Client: The site I want to bind pairs two kinds of surface. One is a loop where an acidic residue sits among lysines, so charges of both signs lie close together. The other is a helix face that mixes small nonpolar residues with an amide. A binder has to satisfy the polar loop without giving up close packing on the helix. The target is the sulfur reduction protein DsrE from Bacteroidota, and the binder is a small helical protein of 80 residues.
Target sequence: MKKIFLTGAFLLGILLQSSAQQRPYNIVFDLTTSDTATHQRVIRWINGILTSHPDAKIEVVFYGKALDMIVKDKSIVANEVIKLATDKKVTFAACEHAMQVFNISKGQLLNGVTTVPDALYELVIKQAEGYGYIKVTN
Starting binder: GELEELSDEEVELFIEAYRERARAGRISEPFYRAQRERLRRYREARRRGSPEAAEILEQIEVASSSPGELLAEARRRRAQ

Folding the sequences together gives this model.
Amino acid sequence: MKKIFLTGAFLLGILLQSSAQQRPYNIVFDLTTSDTATHQRVIRWINGILTSHPDAKIEVVFYGKALDMIVKDKSIVANEVIKLATDKKVTFAACEHAMQVFNISKGQLLNGVTTVPDALYELVIKQAEGYGYIKVTN
Amino acid sequence: GELEELSDEEVELFIEAYRERARAGRISEPFYRAQRERLRRYREARRRGSPEAAEILEQIEVASSSPGELLAEARRRRAQ
């Protein structure tokens, strides 16, 4: 009797685990560097994730000099950012506090980029919502 | 968008306008190289008669805050 019950619970656990493995792959990226090779690498990571997990929820939070990735006349990946944002594939979120520090207006952001009041709070909230956290380094 | 079709000569003048902005410190070297690459791809696509040419021209435009000013500068250089 115990072996039959444990076998049934194991099979149910496998079914639940299989369903959970099909959930969206949710990631929030923490980006602070102005390094343009890093900006290109993040785009490649995002495209790779979306290829294997098309329903992934992806957000990139920008503060510090990473704002260069999403500002007109500074970004070298403007077209990739605009396409991913306007196709609703990725949320690109600029920290308003950081924008004030760097004297960047909302009109200078690439099309489809959004803002959040504070990057650190946004990162905390996304993790509380079940997003995996990735700090982007050089 | 706002940018009109560019001749091969205008493409080179546009590249030179971006280069001079980079030399002046108004844009970064990586940004200048990115726009130069787009302008070169535009020229190649235009020479093929590809509809991709219009898409690339828009890409050049939306990456920049003052696309009309850059076009006007390129045109002034052609007139010299």
How far can we trust what we say about it?

Consultant: Only as far as modelling goes. Every structure and every ranking here is computed, and nothing has been tested at the bench. The starting design is the first baseline, and a mutation is carried forward only if it ranks higher than the baseline of the moment.

In the starting model, the binder's second helix places Pro30 against the target's Thr36, Phe31 against Asp73 and Lys74, and Ala34 against Ile76, while Arg38 hydrogen-bonds to Asn79. On the third helix, Gln59 rests on Asn79 and Val62 on Ile82. Ala63 pairs backbone to backbone with Asp73. In the loop that follows, Ser64 and Ser65 both hydrogen-bond to Asp73, and Ser65 does so through its backbone as well.

Client: The first step changes two residues on the binder's third helix: leucine in place of Gln59 and phenylalanine in place of Ala63. What happens?

Consultant: The pair ranks far lower than the baseline, so neither mutation is kept. Gln59 had been lying against the target's Asn79, and Ala63 had been sharing its backbone hydrogen bond with Asp73. With both replaced, the model no longer settles on a reliable placement, so there are no new contacts to read. A large aromatic ring where a methyl group used to be may simply not fit, but the loss of a polar side chain facing Asn79 could matter too. The step cannot separate them.

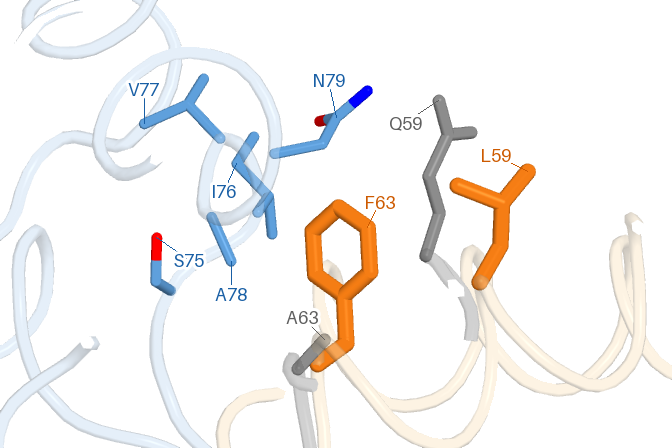
Leucine in place of Gln59 and phenylalanine in place of Ala63, near target residues Ser75, Ile76, Val77, Ala78 and Asn79; old side chains are gray, new ones orange and target residues blue. These views use one predicted model apiece and draw its polar contacts as dashes; the description keeps to bonds found in a majority of the models.

Client: Next, glutamate in place of Arg38 on the second helix, together with leucine in place of Ala63.

Consultant: Predicted binding is much weaker, and the baseline stands. Arg38 had offered a hydrogen bond to the target's Asn79, and Ala63 the backbone pairing with Asp73. Again the modelled complex has no dependable arrangement. One mutation reverses a charge and the other adds bulk, and either could plausibly be to blame, so the result belongs to the pair.

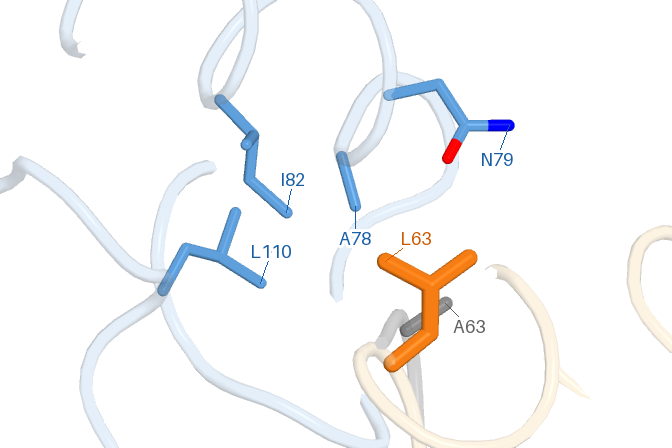
Leucine in place of Ala63, with target residues Ala78, Asn79, Ile82 and Leu110.

Client: The third step puts leucine in place of Ala17 on the first helix and glutamate in place of Gln59 on the third.

Consultant: This pair ranks higher, and both mutations enter the baseline. Residue 17 has no lasting contact with the target, either as alanine or as leucine. Glu59 rests on the target's Asn79 just as Gln59 did. The listed contacts therefore don't explain the gain, and it can't be assigned to one mutation. What the step does show is that an acidic side chain is tolerated beside Asn79 in this pairing.

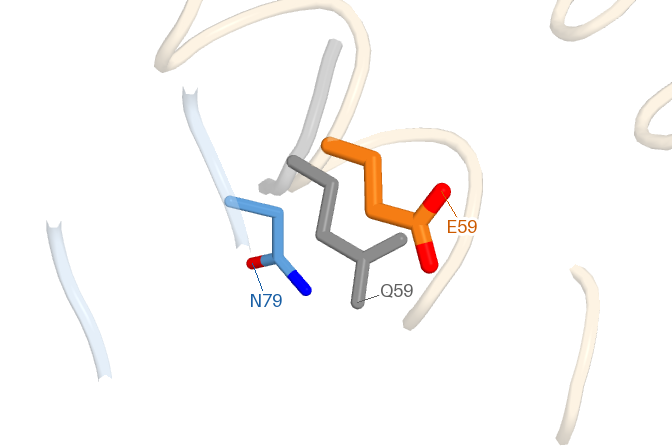
Glutamate in place of Gln59, with target residue Asn79.

Client: From that new baseline, two loop residues change: arginine in place of Ile27 and tyrosine in place of Ser65.

Consultant: The double mutant is predicted to bind worse, and it is dropped. Ile27 had packed against the target's Asp73. Arg27 instead forms a salt bridge with Asp68, but it also comes close to Lys74, which carries the same positive charge. Ser65 had held Asp73 through both its backbone and its side chain. Tyr65 keeps the backbone bond and leans on Lys72 and Gln108, but its side chain no longer bonds to Asp73. The new contacts may not repay the lost hydrogen bond and the charge repulsion, though the two mutations can't be weighed separately.

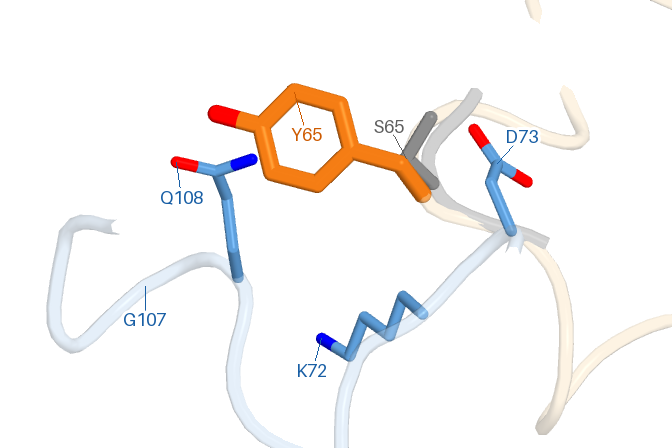
Tyrosine in place of Ser65, with target residues Lys72, Asp73, Gly107 and Gln108.

Client: Now a single mutation, proline in place of Gly68, in the binder's fourth helix.

Consultant: It ranks far lower, and Gly68 stays. Neither residue has a steady contact with the target, and Ser64 even gains a hydrogen bond to Asp73, so the interface offers no explanation. Proline is rigid where glycine is flexible, which suggests a problem within the binder itself, but that is only an inference.

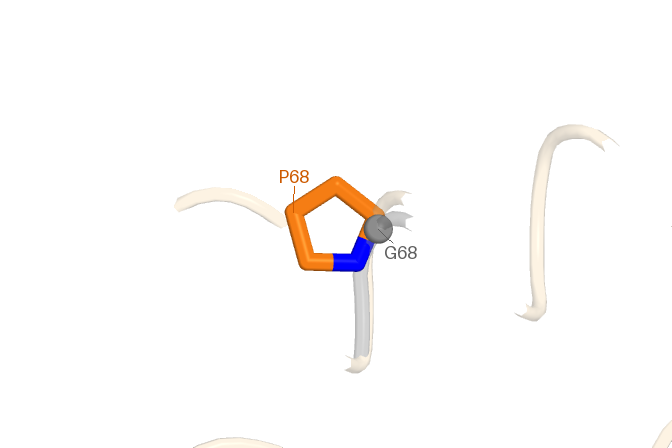
Proline in place of Gly68, where no target residue is close enough to be drawn.

Client: What about aspartate in place of Phe31, on the second helix?

Consultant: Predicted affinity decreases sharply, and the baseline is unchanged. Phe31 had laid its aromatic ring against the target's Asp73 and Lys74. With Asp31 the model cannot place the partners with any confidence. The likely reason is that a broad nonpolar surface is lost and a negative charge is put near Asp73, which is negative too. This mutation was made alone, so the drop can be tied to position 31.

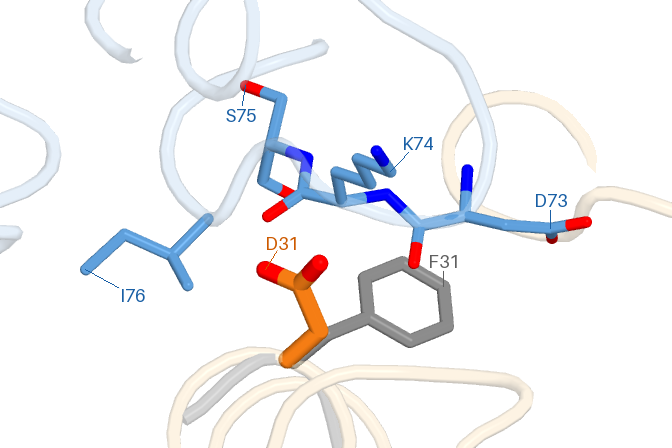
Aspartate in place of Phe31, with the variant laid onto the earlier design's pose, and target residues Asp73, Lys74, Ser75 and Ile76.

Client: And glutamine in place of Ser66, in the loop after the third helix?

Consultant: It ranks level with the baseline, so it isn't adopted. Neither Ser66 nor Gln66 keeps a steady contact with the target. A longer polar side chain that meets nothing would be expected to change little.

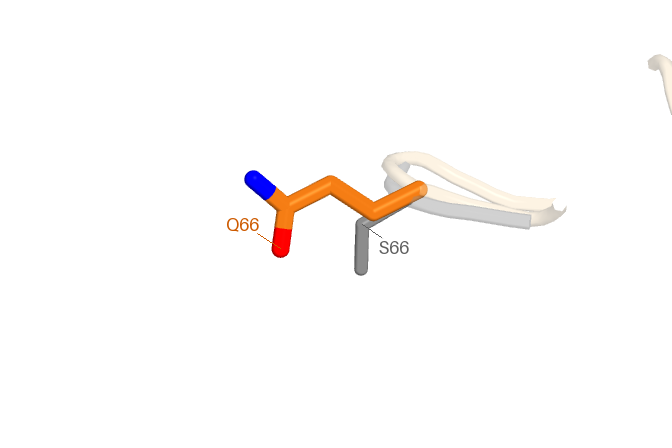
Glutamine in place of Ser66, where no target residue is close enough to be drawn.

Client: Next comes aspartate in place of Val62, on the third helix.

Consultant: This one is predicted to bind worse, and Val62 remains. Both side chains sit against the target's Ile82, but a charged group is a poor partner for a nonpolar one, which probably accounts for the drop. Other contacts shift in the model. Arg38 trades its bond to the backbone of Ile76 for one to Asn79, Glu59 gains a backbone hydrogen bond to Asn79, and Ser64 gains one to Asp73. Those extra polar contacts don't rescue the ranking.

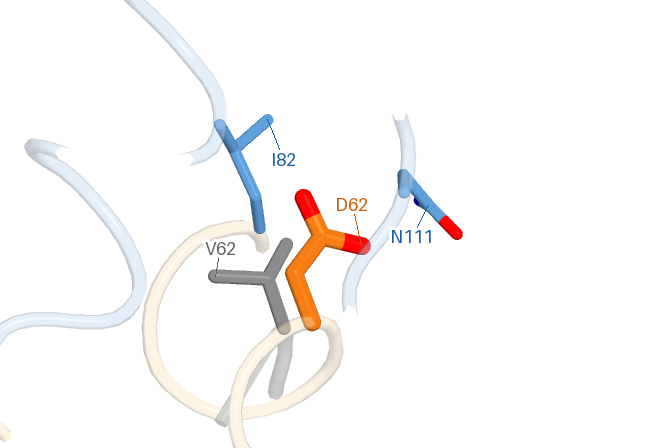
Aspartate in place of Val62, with target residues Ile82 and Asn111.

Client: Then lysine in place of Arg26, in the loop between the first two helices.

Consultant: There is no real change in predicted binding, so Arg26 stays. The residue lacks a steady target contact in either form, and its positive charge is preserved. The binder's Arg21 picks up a salt bridge with Asp73 in this model, yet the ranking doesn't move with it.

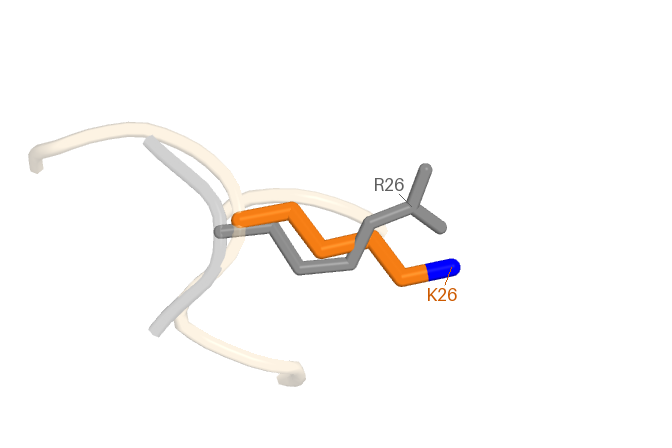
Lysine in place of Arg26, where no target residue is close enough to be drawn.

Client: Two mutations again: tyrosine in place of Ile27 and leucine in place of Ala63.

Consultant: The pair ranks far below the baseline and is set aside. Ile27 had packed on the target's Asp73, and Ala63 had paired with the same residue through its backbone. Neither contact can be traced now, because the predicted placement is unreliable. Both mutations add size, so crowding is a fair guess. Leu63 has now appeared in two failing pairs, which raises suspicion about bulk at that position without proving it.

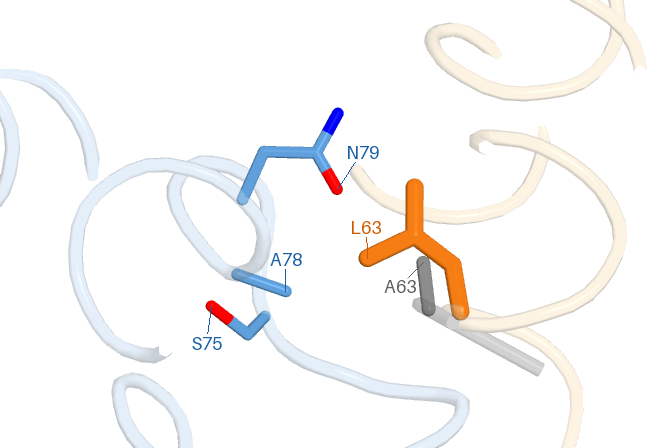
Leucine in place of Ala63, with target residues Ser75, Ala78 and Asn79.

Client: The following step combines tyrosine in place of Pro30 on the second helix with asparagine in place of Ser65 in the loop.

Consultant: Predicted binding is far weaker, and neither is kept. Tyr30 still rests on the target's Thr36, as Pro30 did. Asn65 keeps the backbone hydrogen bond to Asp73 and packs against it, but the side-chain hydrogen bond that serine made is gone. That loss may contribute, yet it looks small beside so large a drop, and the contacts don't account for the rest.

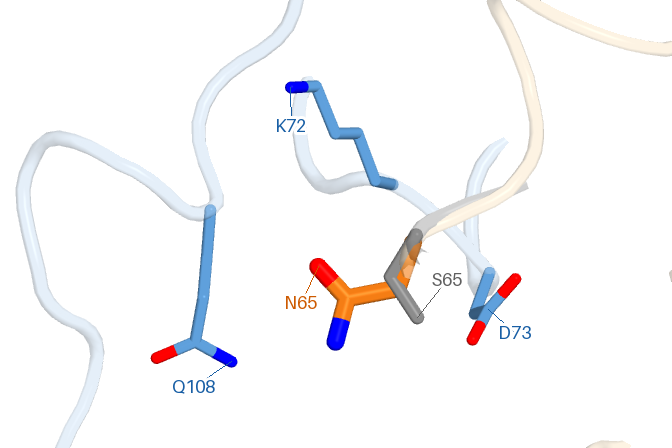
Asparagine in place of Ser65, with target residues Lys72, Asp73 and Gln108.

Client: Valine in place of Ala34, on the second helix?

Consultant: It ranks about the same, so Ala34 stays in the baseline. Both residues pack on the target's Ile76, nonpolar against nonpolar. Arg38 loses its hydrogen bond to the backbone of Ile76 in this model. Slightly more nonpolar surface may offset that loss, but the evidence is thin.

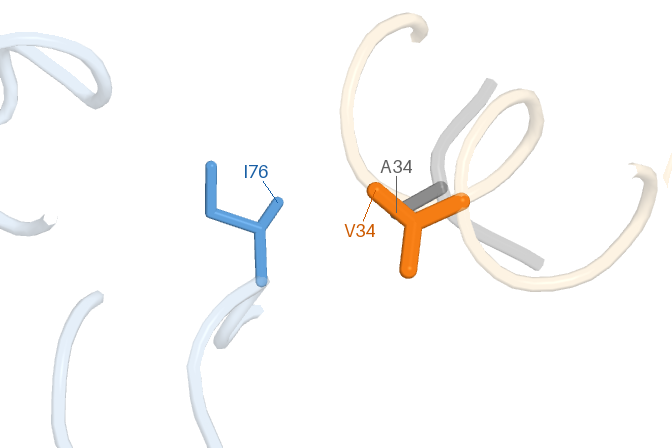
Valine in place of Ala34, with target residue Ile76.

Client: Threonine in place of Ser64, in the loop beside the third helix?

Consultant: Predicted affinity increases, and Thr64 joins the baseline. Its own contact with the target's Lys72 and Asp73 is as slight as serine's was. The visible difference is elsewhere: Phe31 now also packs on Ser75. Threonine keeps serine's hydroxyl and adds a methyl group, so the swap is mild, and the contacts explain the gain only in part.

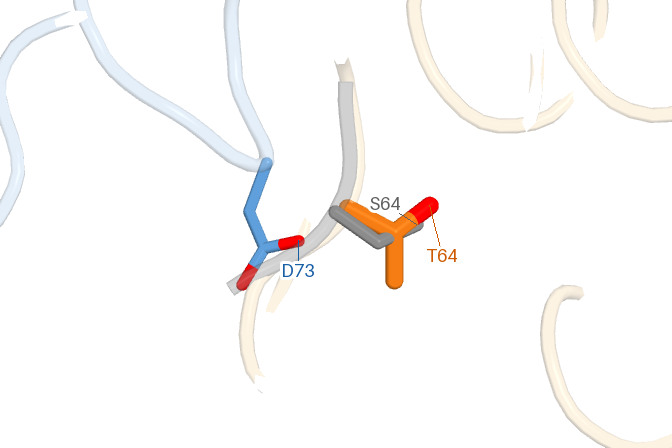
Threonine in place of Ser64, with target residue Asp73.

Client: With Thr64 in place, glutamine in place of Ser66 is tried once more.

Consultant: The new background makes no difference, and the mutation again ranks level with the baseline. Residue 66 still finds no steady partner on the target. Ser65 now packs on Lys72, but nothing comes of it in the ranking.

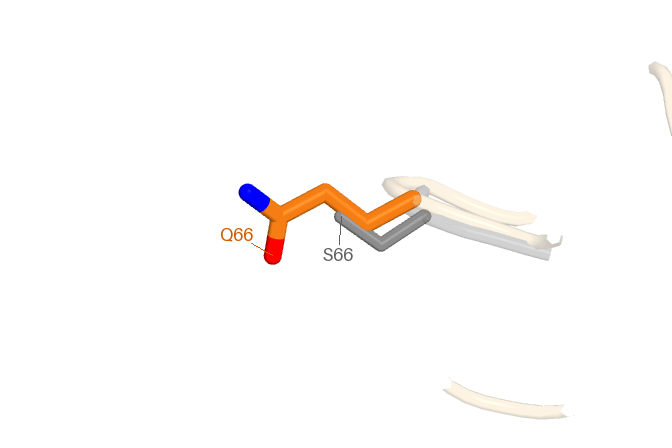
Glutamine in place of Ser66 beside Thr64, where no target residue is close enough to be drawn.

Client: Now isoleucine in place of Pro30, on the second helix.

Consultant: Predicted binding holds steady, and Pro30 is retained. Ile30 packs on the target's Thr36 just as proline does. One compact nonpolar residue replaces another, which fits the flat result.

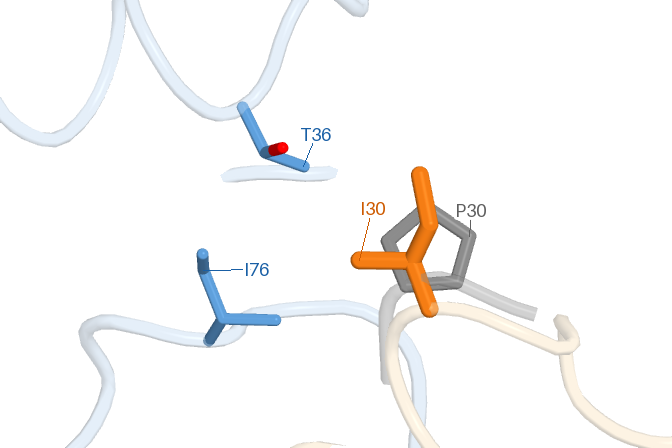
Isoleucine in place of Pro30, with target residues Thr36 and Ile76.

Client: And glycine in place of Ala63, on the third helix?

Consultant: It ranks higher, and Gly63 is carried forward. The backbone hydrogen bond with the target's Asp73 survives, since it never depended on the side chain. Ser28 now makes a second backbone-to-backbone bond with Asp73 and packs on Lys74, while Phe31 gives up its contact with Ser75. Removing even a methyl group may let the chains sit closer, which agrees with the poor results of the pairs that carried bulk here.

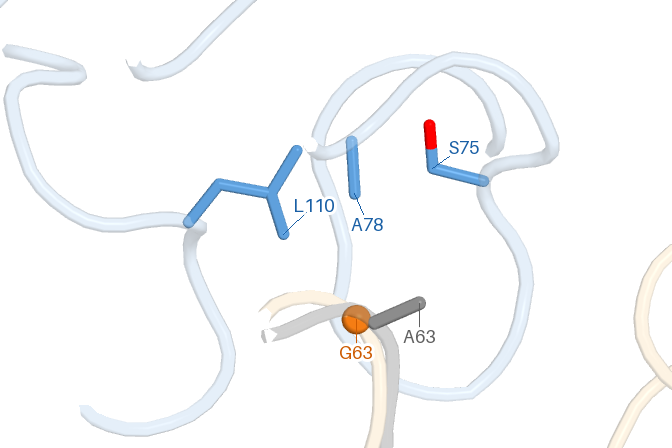
Glycine in place of Ala63, with target residues Ser75, Ala78 and Leu110.

Client: Where does that leave the design?

Consultant: This last baseline is the best of the series, and it ranks far higher than the starting design. It carries four mutations: Leu17, Glu59, Gly63 and Thr64. The model places it with confidence.
Final binder: GELEELSDEEVELFIELYRERARAGRISEPFYRAQRERLRRYREARRRGSPEAAEILEEIEVGTSSPGELLAEARRRRAQ

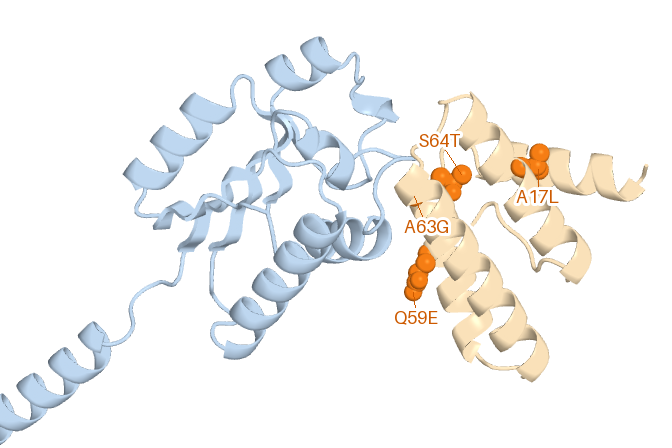
The whole final complex, with the target in pale blue, the binder in pale orange and the side chains that differ from the start as orange spheres.

Client: So what does this target want from a binder?

Consultant: The predictions favor a binder that surrounds Asp73 with hydrogen bonds. Gly63 and Ser28 supply them through their backbones, and Ser65 through backbone and side chain together. Position 63 appears to want the smallest residue available. Glycine ranks higher than alanine on its own, while leucine and phenylalanine appear only in pairs that fall far behind. At 65, a small hydroxyl side chain looks best kept, although tyrosine and asparagine were each tested alongside another mutation.

Position 31 needs a large aromatic side chain over Asp73 and Lys74, and an acid there is strongly disfavored. Position 62 needs a nonpolar residue facing Ala78, Asn79 and Ile82. Compact nonpolar residues serve at 30 and 34, against Thr36 and Ile76, with proline matching isoleucine and alanine matching valine. Ile27 packs on Asp73, and its replacements did poorly, but never alone.

Beside Asn79, glutamate at 59 is acceptable and possibly helpful. Arg38 is worth keeping for its hydrogen bond to the backbone of Ile76, though its importance is unproven. Threonine at 64 is favored for reasons the contacts only hint at. Away from the interface, the predictions advise against proline at 68, while 26 and 66 tolerate the polar swaps tried. Above all, avoid bulk where the backbones meet and acidic groups where the target offers a nonpolar surface or its own acid.